Q: What surface of the target does this binder cover?

A: The target is an MmcB family DNA repair protein from Pseudomonadota. The 65-residue minibinder lies across strands rich in small and hydrophobic residues, bordered by charged side chains. All structures and outcomes here are computed predictions, untested by experiment.

Q: The target sequence is: MTAMPLSRPDITALLARGVTRMLSEHGLAPILEVPLANGRRADVMAITASGEIWIVETKSCEADYSCDAKWPEYVEFCDRFFFGVTEEFPRELIPEDAGLIVADGFGGAILRESPLRPLVGARRKAVTLLFARLAALRLTQL

The starting binder, our first reference, is: MSLKEKMRKELEKFEKNVEEVLRYYEKGLDSKGNPIPGKLSEKQAIRALRFFFNKFIRAIKELLQ

Folding the sequences together gives this model.
Amino acid sequence: MTAMPLSRPDITALLARGVTRMLSEHGLAPILEVPLANGRRADVMAITASGEIWIVETKSCEADYSCDAKWPEYVEFCDRFFFGVTEEFPRELIPEDAGLIVADGFGGAILRESPLRPLVGARRKAVTLLFARLAALRLTQL
Amino acid sequence: MSLKEKMRKELEKFEKNVEEVLRYYEKGLDSKGNPIPGKLSEKQAIRALRFFFNKFIRAIKELLQ
């Protein structure tokens, strides 16, 4: 009779949890793992009370440090873009024209504000509908 | 790692994080001294200091149990 080993917490899952907790405390409504029209998947997307769309892409110490980050492809789908990192992540690797959040499993904080790059026209409508429909469908699933 | 070494490590992390928050708030500069878009607002800086303070306190309480 062999007991199955317990899974360790995924550092990425704890980081996402802390980011969503921080966003909620700041009055945003976050959801996780949002498929975008360009085939990318946003780790966290959130909406403010005024309809501003934020995307946060998480990176841990064990994440790929490659400069081939495709983060500009996420900027097309949000008003503000942040990297969310653990305390141990080397922050100097994060592009200076992106926002920066540090987080752990208990919460997080903004260390660098994202420049505002407003969504306009059809893109804003599409992203807002994507967010609303995804959130509603996930809420009603069993 | 001894308890003393673990506590020293936590203190050093806390000090560096506080210095970084204050640099962003007061100067709007990265760790290399280059300008970055926007400073942290006072509210953002207070929230960041609270996050690091609480993280430090939790770490110390855990080590002392």

Each trial edits the reference, the best binder so far. What does p.Gly38Arg do in trial 1?

A: Binder Gly38 sits in a loop without steady target contact. The variant scores level with the reference and is not kept. The arginine finds no lasting partner either.

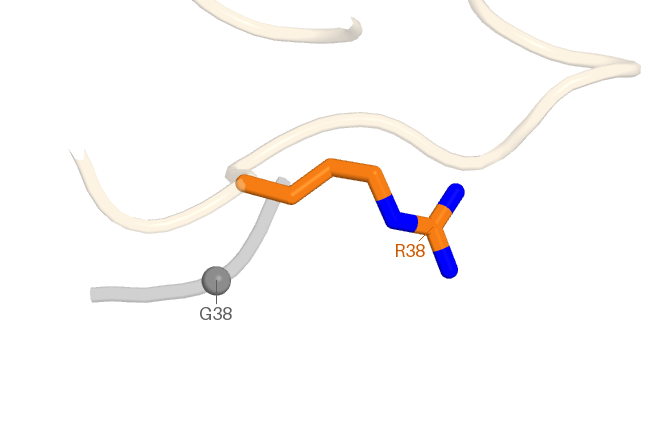
Close-up of p.Gly38Arg, old residue gray and new orange, with no target residue (otherwise blue) near enough to draw. These views use one predicted model apiece and draw its polar contacts as dashes; some don't hold up in repeat predictions, and the text doesn't count them.

Q: And p.Asn34Tyr in trial 2?

A: Asn34, in the same loop, grazes target Glu96. The predicted effect is neutral, so the reference stays. Tyrosine makes no steady contact.

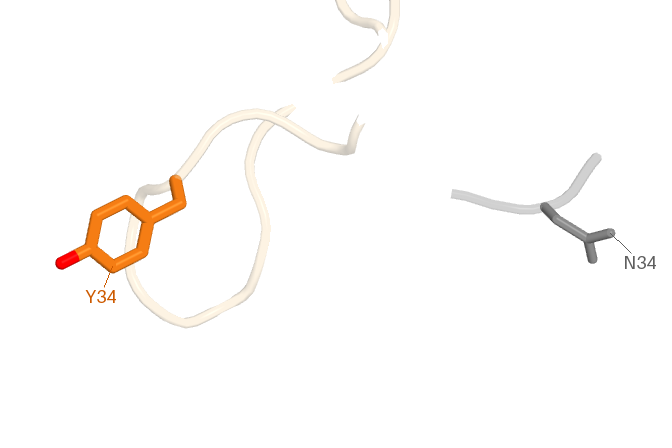
An overlay for p.Asn34Tyr, with no target residue in range.

Q: What about trial 3, p.Lys55Arg?

A: Lys55, on binder helix 2, packs against target Glu87 and forms salt bridges with it and Asp104. The modelled interface is about as good, and lysine stays. Arginine keeps only the Glu87 contacts, suggesting this bridge to Asp104 is dispensable.

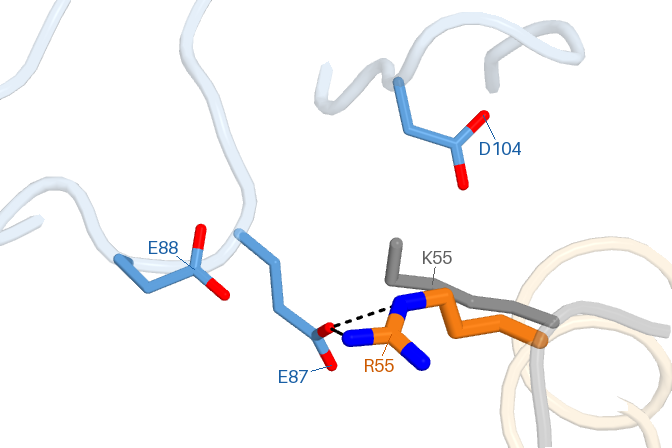
Edit p.Lys55Arg beside target Glu87, Glu88 and Asp104.

Q: Trial 4 combines p.Asn17Asp, p.Tyr24Phe, p.Leu40Ala and p.Arg58Tyr. What happens?

A: On binder helix 1, Asn17 hydrogen-bonds to target Glu87 and Arg91, and Tyr24 to target Arg112. Loop residue Leu40 rests on target Ile110 and Leu111, while Arg58, on helix 2, pairs with target Asp104 and lies against Phe106.

The variant scores below the reference. Asp17 bridges to Arg91 but faces acidic Glu87, Phe24 packs without its hydrogen bond, Ala40 hardly reaches the target, and Tyr58 loses contact. Any of these could contribute.

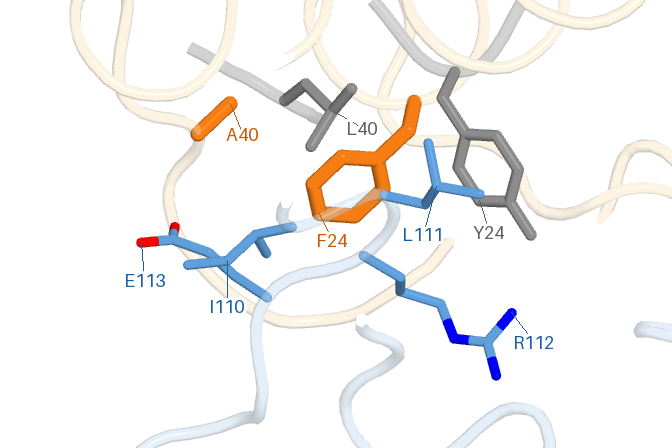
Edits p.Tyr24Phe and p.Leu40Ala with target Ile110, Leu111, Arg112 and Glu113.

Q: How does trial 5 fare, with p.Asn34Lys, p.Gly38Arg and p.Lys55Met?

A: The two loop residues offer little contact beforehand, and Lys55 pairs with target Glu87 and Asp104. The modelled interface improves, and all three edits carry forward. Lys34 forms a salt bridge with target Glu96, Arg38 leans on target Glu113 despite nearby Arg80, and Met55 packs against Glu87 and Asp104. A positive loop plausibly suits this acidic edge, though Arg38 alone made no difference.

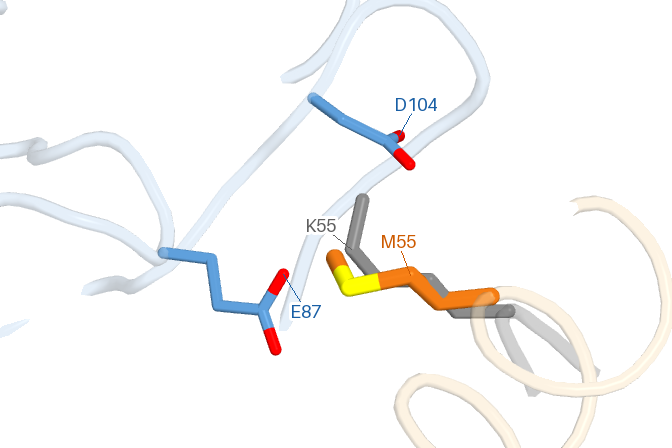
Edit p.Lys55Met beside target Glu87 and Asp104.

Q: Trial 6 brings p.Leu22Ile, p.Arg38Glu, p.Arg47Gly and p.Met55Lys. What follows?

A: Leu22, on helix 1, has no steady partner, and Arg47, on helix 2, hydrogen-bonds to target His26. Arg38 and Met55 pack as just described. The predicted effect is negative. Glu38 pairs with target Arg80 but crowds acidic Glu113, Gly47 loses His26, Lys55 regains its bridges, and Ile22 stays out of contact. Repulsion at Glu113 is one possible cause.

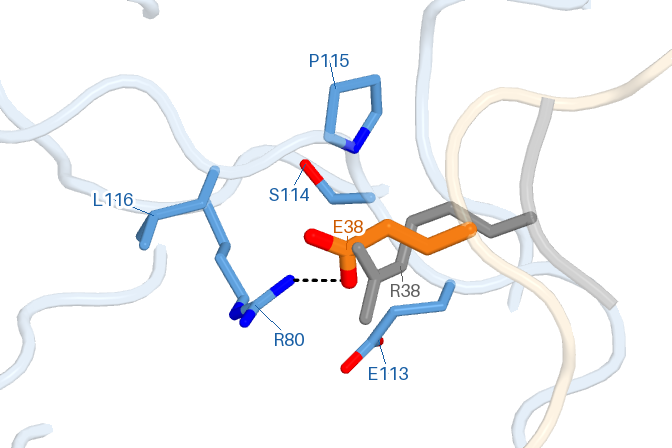
Edit p.Arg38Glu near target Arg80, Glu113 and Pro115.

Q: And trial 7, with p.Glu15Leu, p.Val18Ala, p.Pro37Lys and p.Arg47Asn?

A: Glu15 and Val18, on helix 1, lack steady contacts, loop residue Pro37 brushes target Glu96, and Arg47 bonds to target His26. This design scores above the reference and replaces it. The new side chains touch the target lightly at most, but binder Arg38 gains a hydrogen bond to the backbone of target Glu113 and packing against Pro115. The benefit may be indirect, through a better-seated loop.

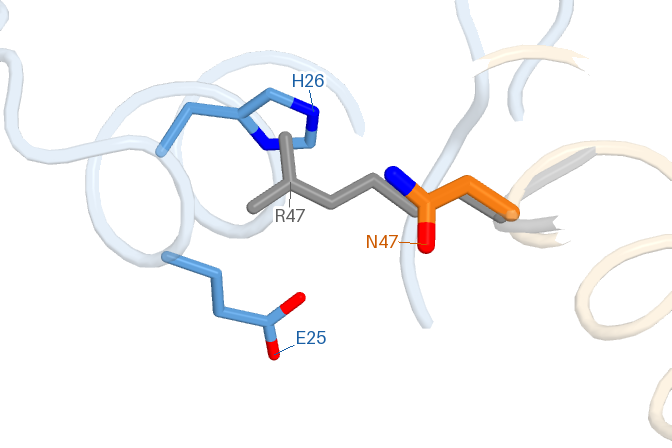
Edit p.Arg47Asn beside target Glu25 and His26.

Q: What comes of p.Leu40Ala, p.Phe51Ile and p.Arg58Phe in trial 8?

A: Leu40 touches target Leu111, and Arg58 holds target Asp104 and Phe106. Phe51, on helix 2, covers target Val102, Ala103, Asp104, Gly107, Gly108 and Ala109. The modelled interface deteriorates sharply, and the binder shifts. Ala40 loses contact, Ile51 covers less of the patch, and Phe58 meets target Glu88 instead. Glycines and alanines leave a shallow surface that probably suits a flat ring, although the three losses cannot be separated.

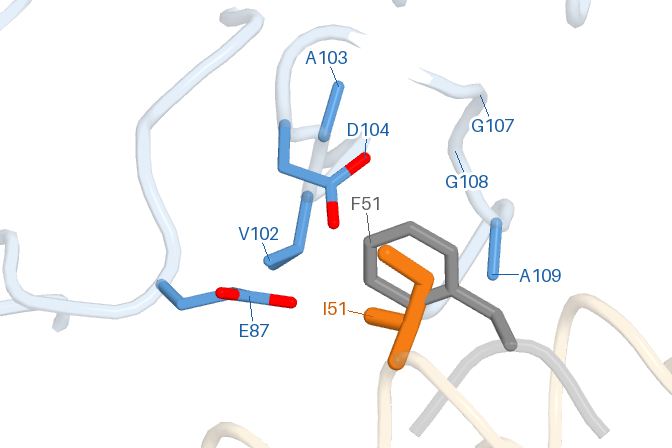
Edit p.Phe51Ile over target Val102 to Asp104 and Gly107 to Ala109.

Q: Trial 9 has p.Arg38Glu, p.Phe51Met and p.Phe52Trp. How does it compare?

A: Arg38 bonds to the target backbone at Glu96 and Glu113, Phe51 covers its patch, and neighbouring Phe52 contacts target Val102 and Leu111. It scores below the reference. Trp52 reaches further, to target Glu87 and Arg91, but Glu38 loses the backbone bonds and Met51 covers less. Those losses may outweigh the added packing.

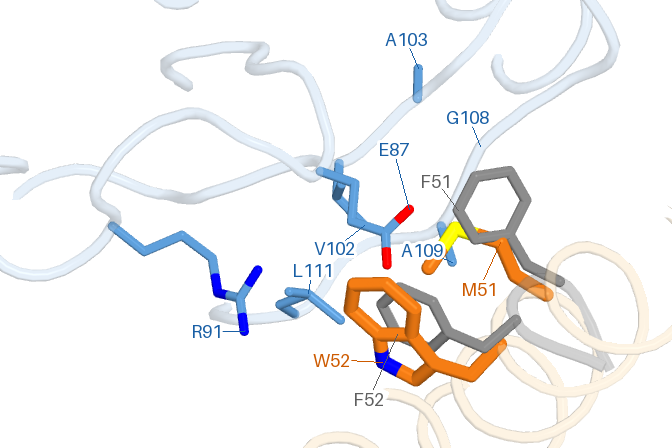
Edits p.Phe51Met and p.Phe52Trp among target Glu87, Arg91, Val102, Ala109 and Leu111.

Q: What does p.Lys27Gly do in trial 10?

A: Lys27 is a binder loop residue with no steady target partner. The predicted effect is positive, making this the reference. Glycine has no partner either, but binder Glu20 gains packing against target Leu111, and Lys34 recovers its bridge to target Glu96. Glycine's backbone freedom might help the loop settle; no direct contact explains the gain.

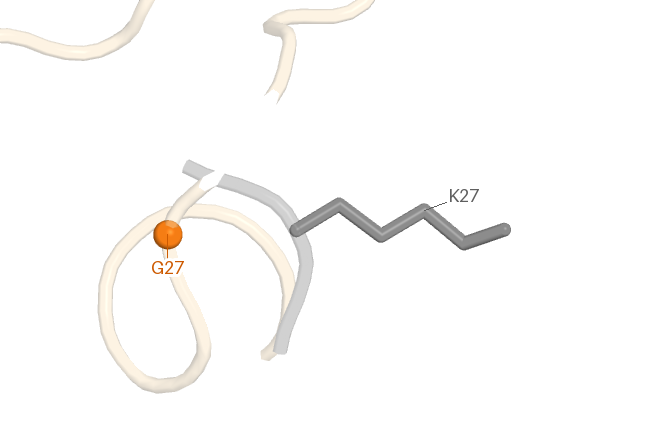
Edit p.Lys27Gly, with no target residue close enough to show.

Q: And p.Arg38Ser in trial 11?

A: Arg38 bonds to the target backbone at Glu96 and Glu113 and rests on Pro115. Here the modelled interface deteriorates. Serine only skims Glu113, and binder Lys34 loses its salt bridge. This single edit suggests that arginine's reach and hydrogen-bond donors matter in the present loop, though they added nothing to the starting one.

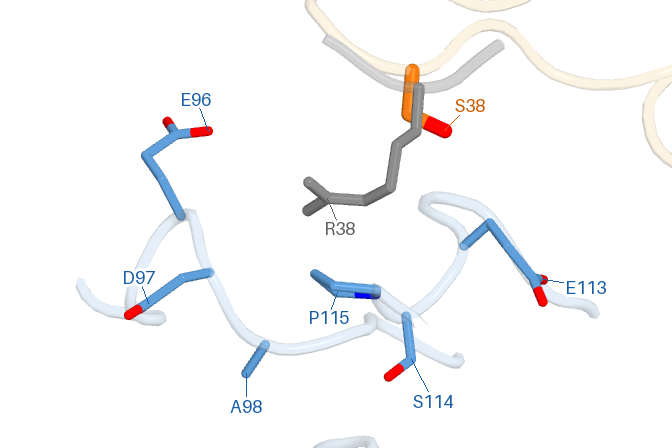
Edit p.Arg38Ser near target Glu96, Glu113 and Pro115.

Q: Trial 12 combines p.Lys34Tyr, p.Phe51Asp, p.Met55Trp and p.Arg58Tyr. What is predicted?

A: Lys34 pairs with target Glu96, Phe51 covers the strands, Met55 touches target Glu87, and Arg58 holds target Asp104 and Phe106. The predicted effect is strongly negative. The binder cannot be placed reliably, so new contacts are unknown. Putting aspartate on a largely nonpolar patch beside Asp104 is a plausible cost, as is removing the salt bridges.

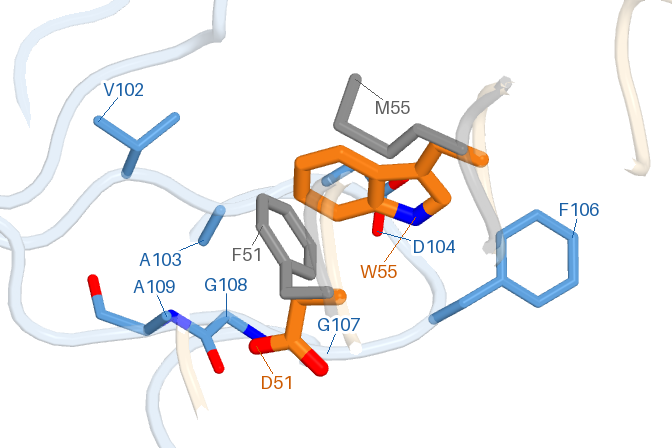
Edits p.Phe51Asp and p.Met55Trp laid onto the earlier pose, near target Val102, Asp104, Phe106 and Gly108.

Q: What about p.Glu20Lys, p.Tyr24Lys and p.Phe52Tyr in trial 13?

A: Glu20, on helix 1, bridges target Arg91 and Arg112. Tyr24 lies against Arg112, and Phe52 against target Val102. The variant scores far below the reference. Lys24 bonds to the backbone of target Leu111 and Tyr52 to Arg91, but Lys20 puts positive charge beside Arg91, which loses its bond to binder Asn17. Trading attraction for repulsion probably contributes.

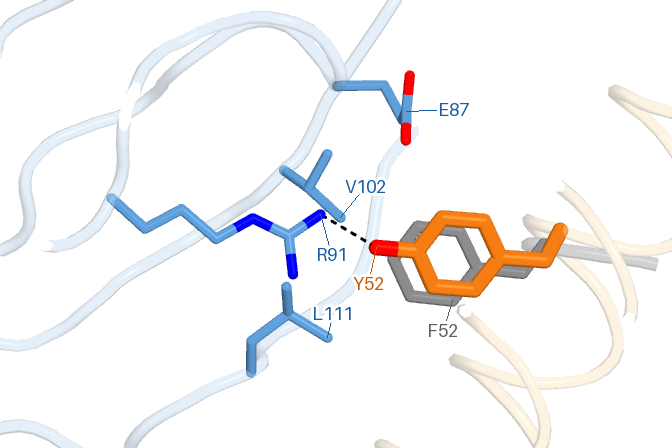
Edit p.Phe52Tyr with target Glu87, Arg91, Val102 and Leu111.

Q: How does trial 14 go, with p.Glu20Lys, p.Gln44Asn and p.Ala48Ser?

A: Glu20 holds both target arginines. On helix 2, Gln44 hydrogen-bonds to target Glu113, and Ala48 grazes target Ala109 and Ile110. The modelled interface deteriorates greatly. Asn44 bonds to target His26 and Glu113, and Ser48 to the Ile110 backbone, yet Lys20 again faces Arg91. The added hydrogen bonds apparently cannot offset the charge reversal.

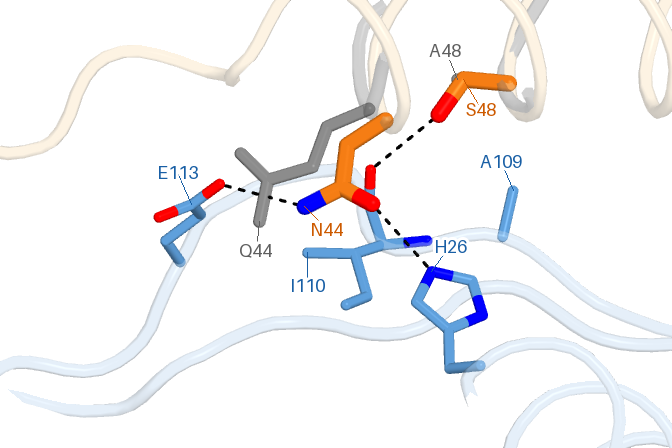
Edits p.Gln44Asn and p.Ala48Ser beside target His26, Ala109, Ile110 and Glu113.

Q: And trial 15, with p.Lys13Gln, p.Glu20Arg and p.Phe52Tyr?

A: Lys13, on helix 1, brushes target Glu87, Glu20 pairs with the arginines, and Phe52 touches target Val102. This design scores far below the reference. Gln13 changes little, Tyr52 bonds to target Glu87 and Arg91, and Arg20 confronts Arg91. All three variants with a positive residue at binder position 20 fall steeply, which implicates that charge without isolating it.

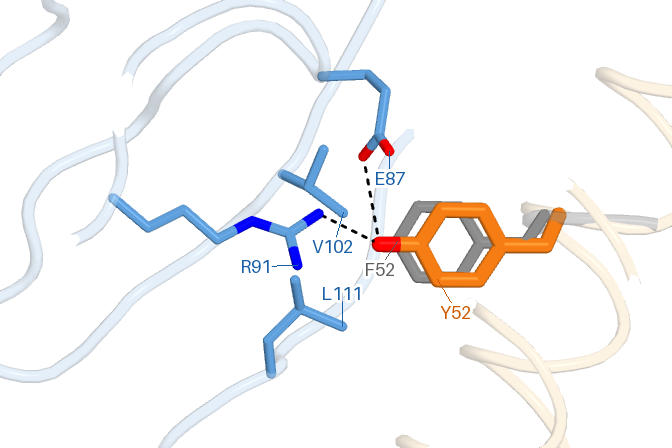
Edit p.Phe52Tyr amid target Glu87, Arg91, Val102 and Leu111.

Q: Trial 16 makes p.Leu40Ala, p.Arg50Ser, p.Phe51Trp and p.Arg58Leu. What results?

A: Leu40 rests on target Ile110 and Leu111, Phe51 on the shallow patch, and Arg58 on target Asp104 and Phe106. Arg50, on helix 2, has no steady partner. The predicted effect is severely negative, with no dependable placement from which to read contacts. Tryptophan may be too bulky, but losing Leu40 and Arg58 could equally be responsible.

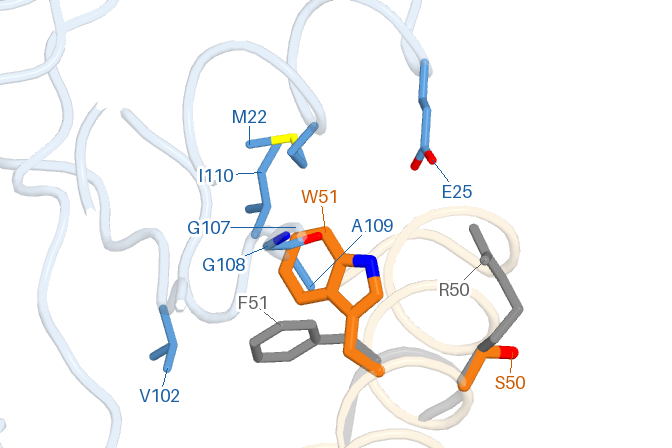
Edits p.Phe51Trp and p.Arg50Ser laid onto the earlier pose, near target Met22, Glu25, Val102 and Gly107 to Ile110.

Q: Which design is best overall?

A: The one from trial 10, which scores far above the start and has a confidently predicted interface. It carries p.Glu15Leu, p.Val18Ala, p.Lys27Gly, p.Asn34Lys, p.Pro37Lys, p.Gly38Arg, p.Arg47Asn and p.Lys55Met.

Its sequence is: MSLKEKMRKELEKFLKNAEEVLRYYEGGLDSKGKPIKRKLSEKQAINALRFFFNMFIRAIKELLQ

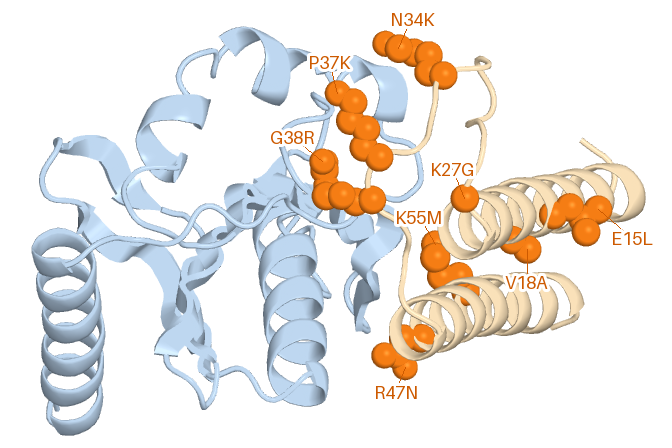
The final complex, target pale blue and binder pale orange, with side chains that differ from the start as orange spheres.

Q: So what does this target want from a binder?

A: The predictions favor a hydrophobic centre ringed by complementary charges. Centrally, binder Phe51 lays its ring over the target's glycine-rich strand patch, Phe52 meets target Val102, and Leu40 reaches target Ile110 and Leu111.

Around that, they favor an acid at binder position 20 for target Arg91 and Arg112, supported by Asn17 and Tyr24, and arginine at 58 for target Asp104 and Phe106. In the binder loop, lysines at 34 and 37 pair with target Glu96, Arg38 bonds to the target backbone, and Gly27 seems to help indirectly. Position 55 need not be charged.

They disfavor positive charge at 20, serine or glutamate at 38, and combinations that shorten Leu40 or replace Phe51 or Arg58. Among these preferences, only glycine at 27 and arginine over serine at 38 rest on single edits; the others are inferred from grouped edits and modelled contacts.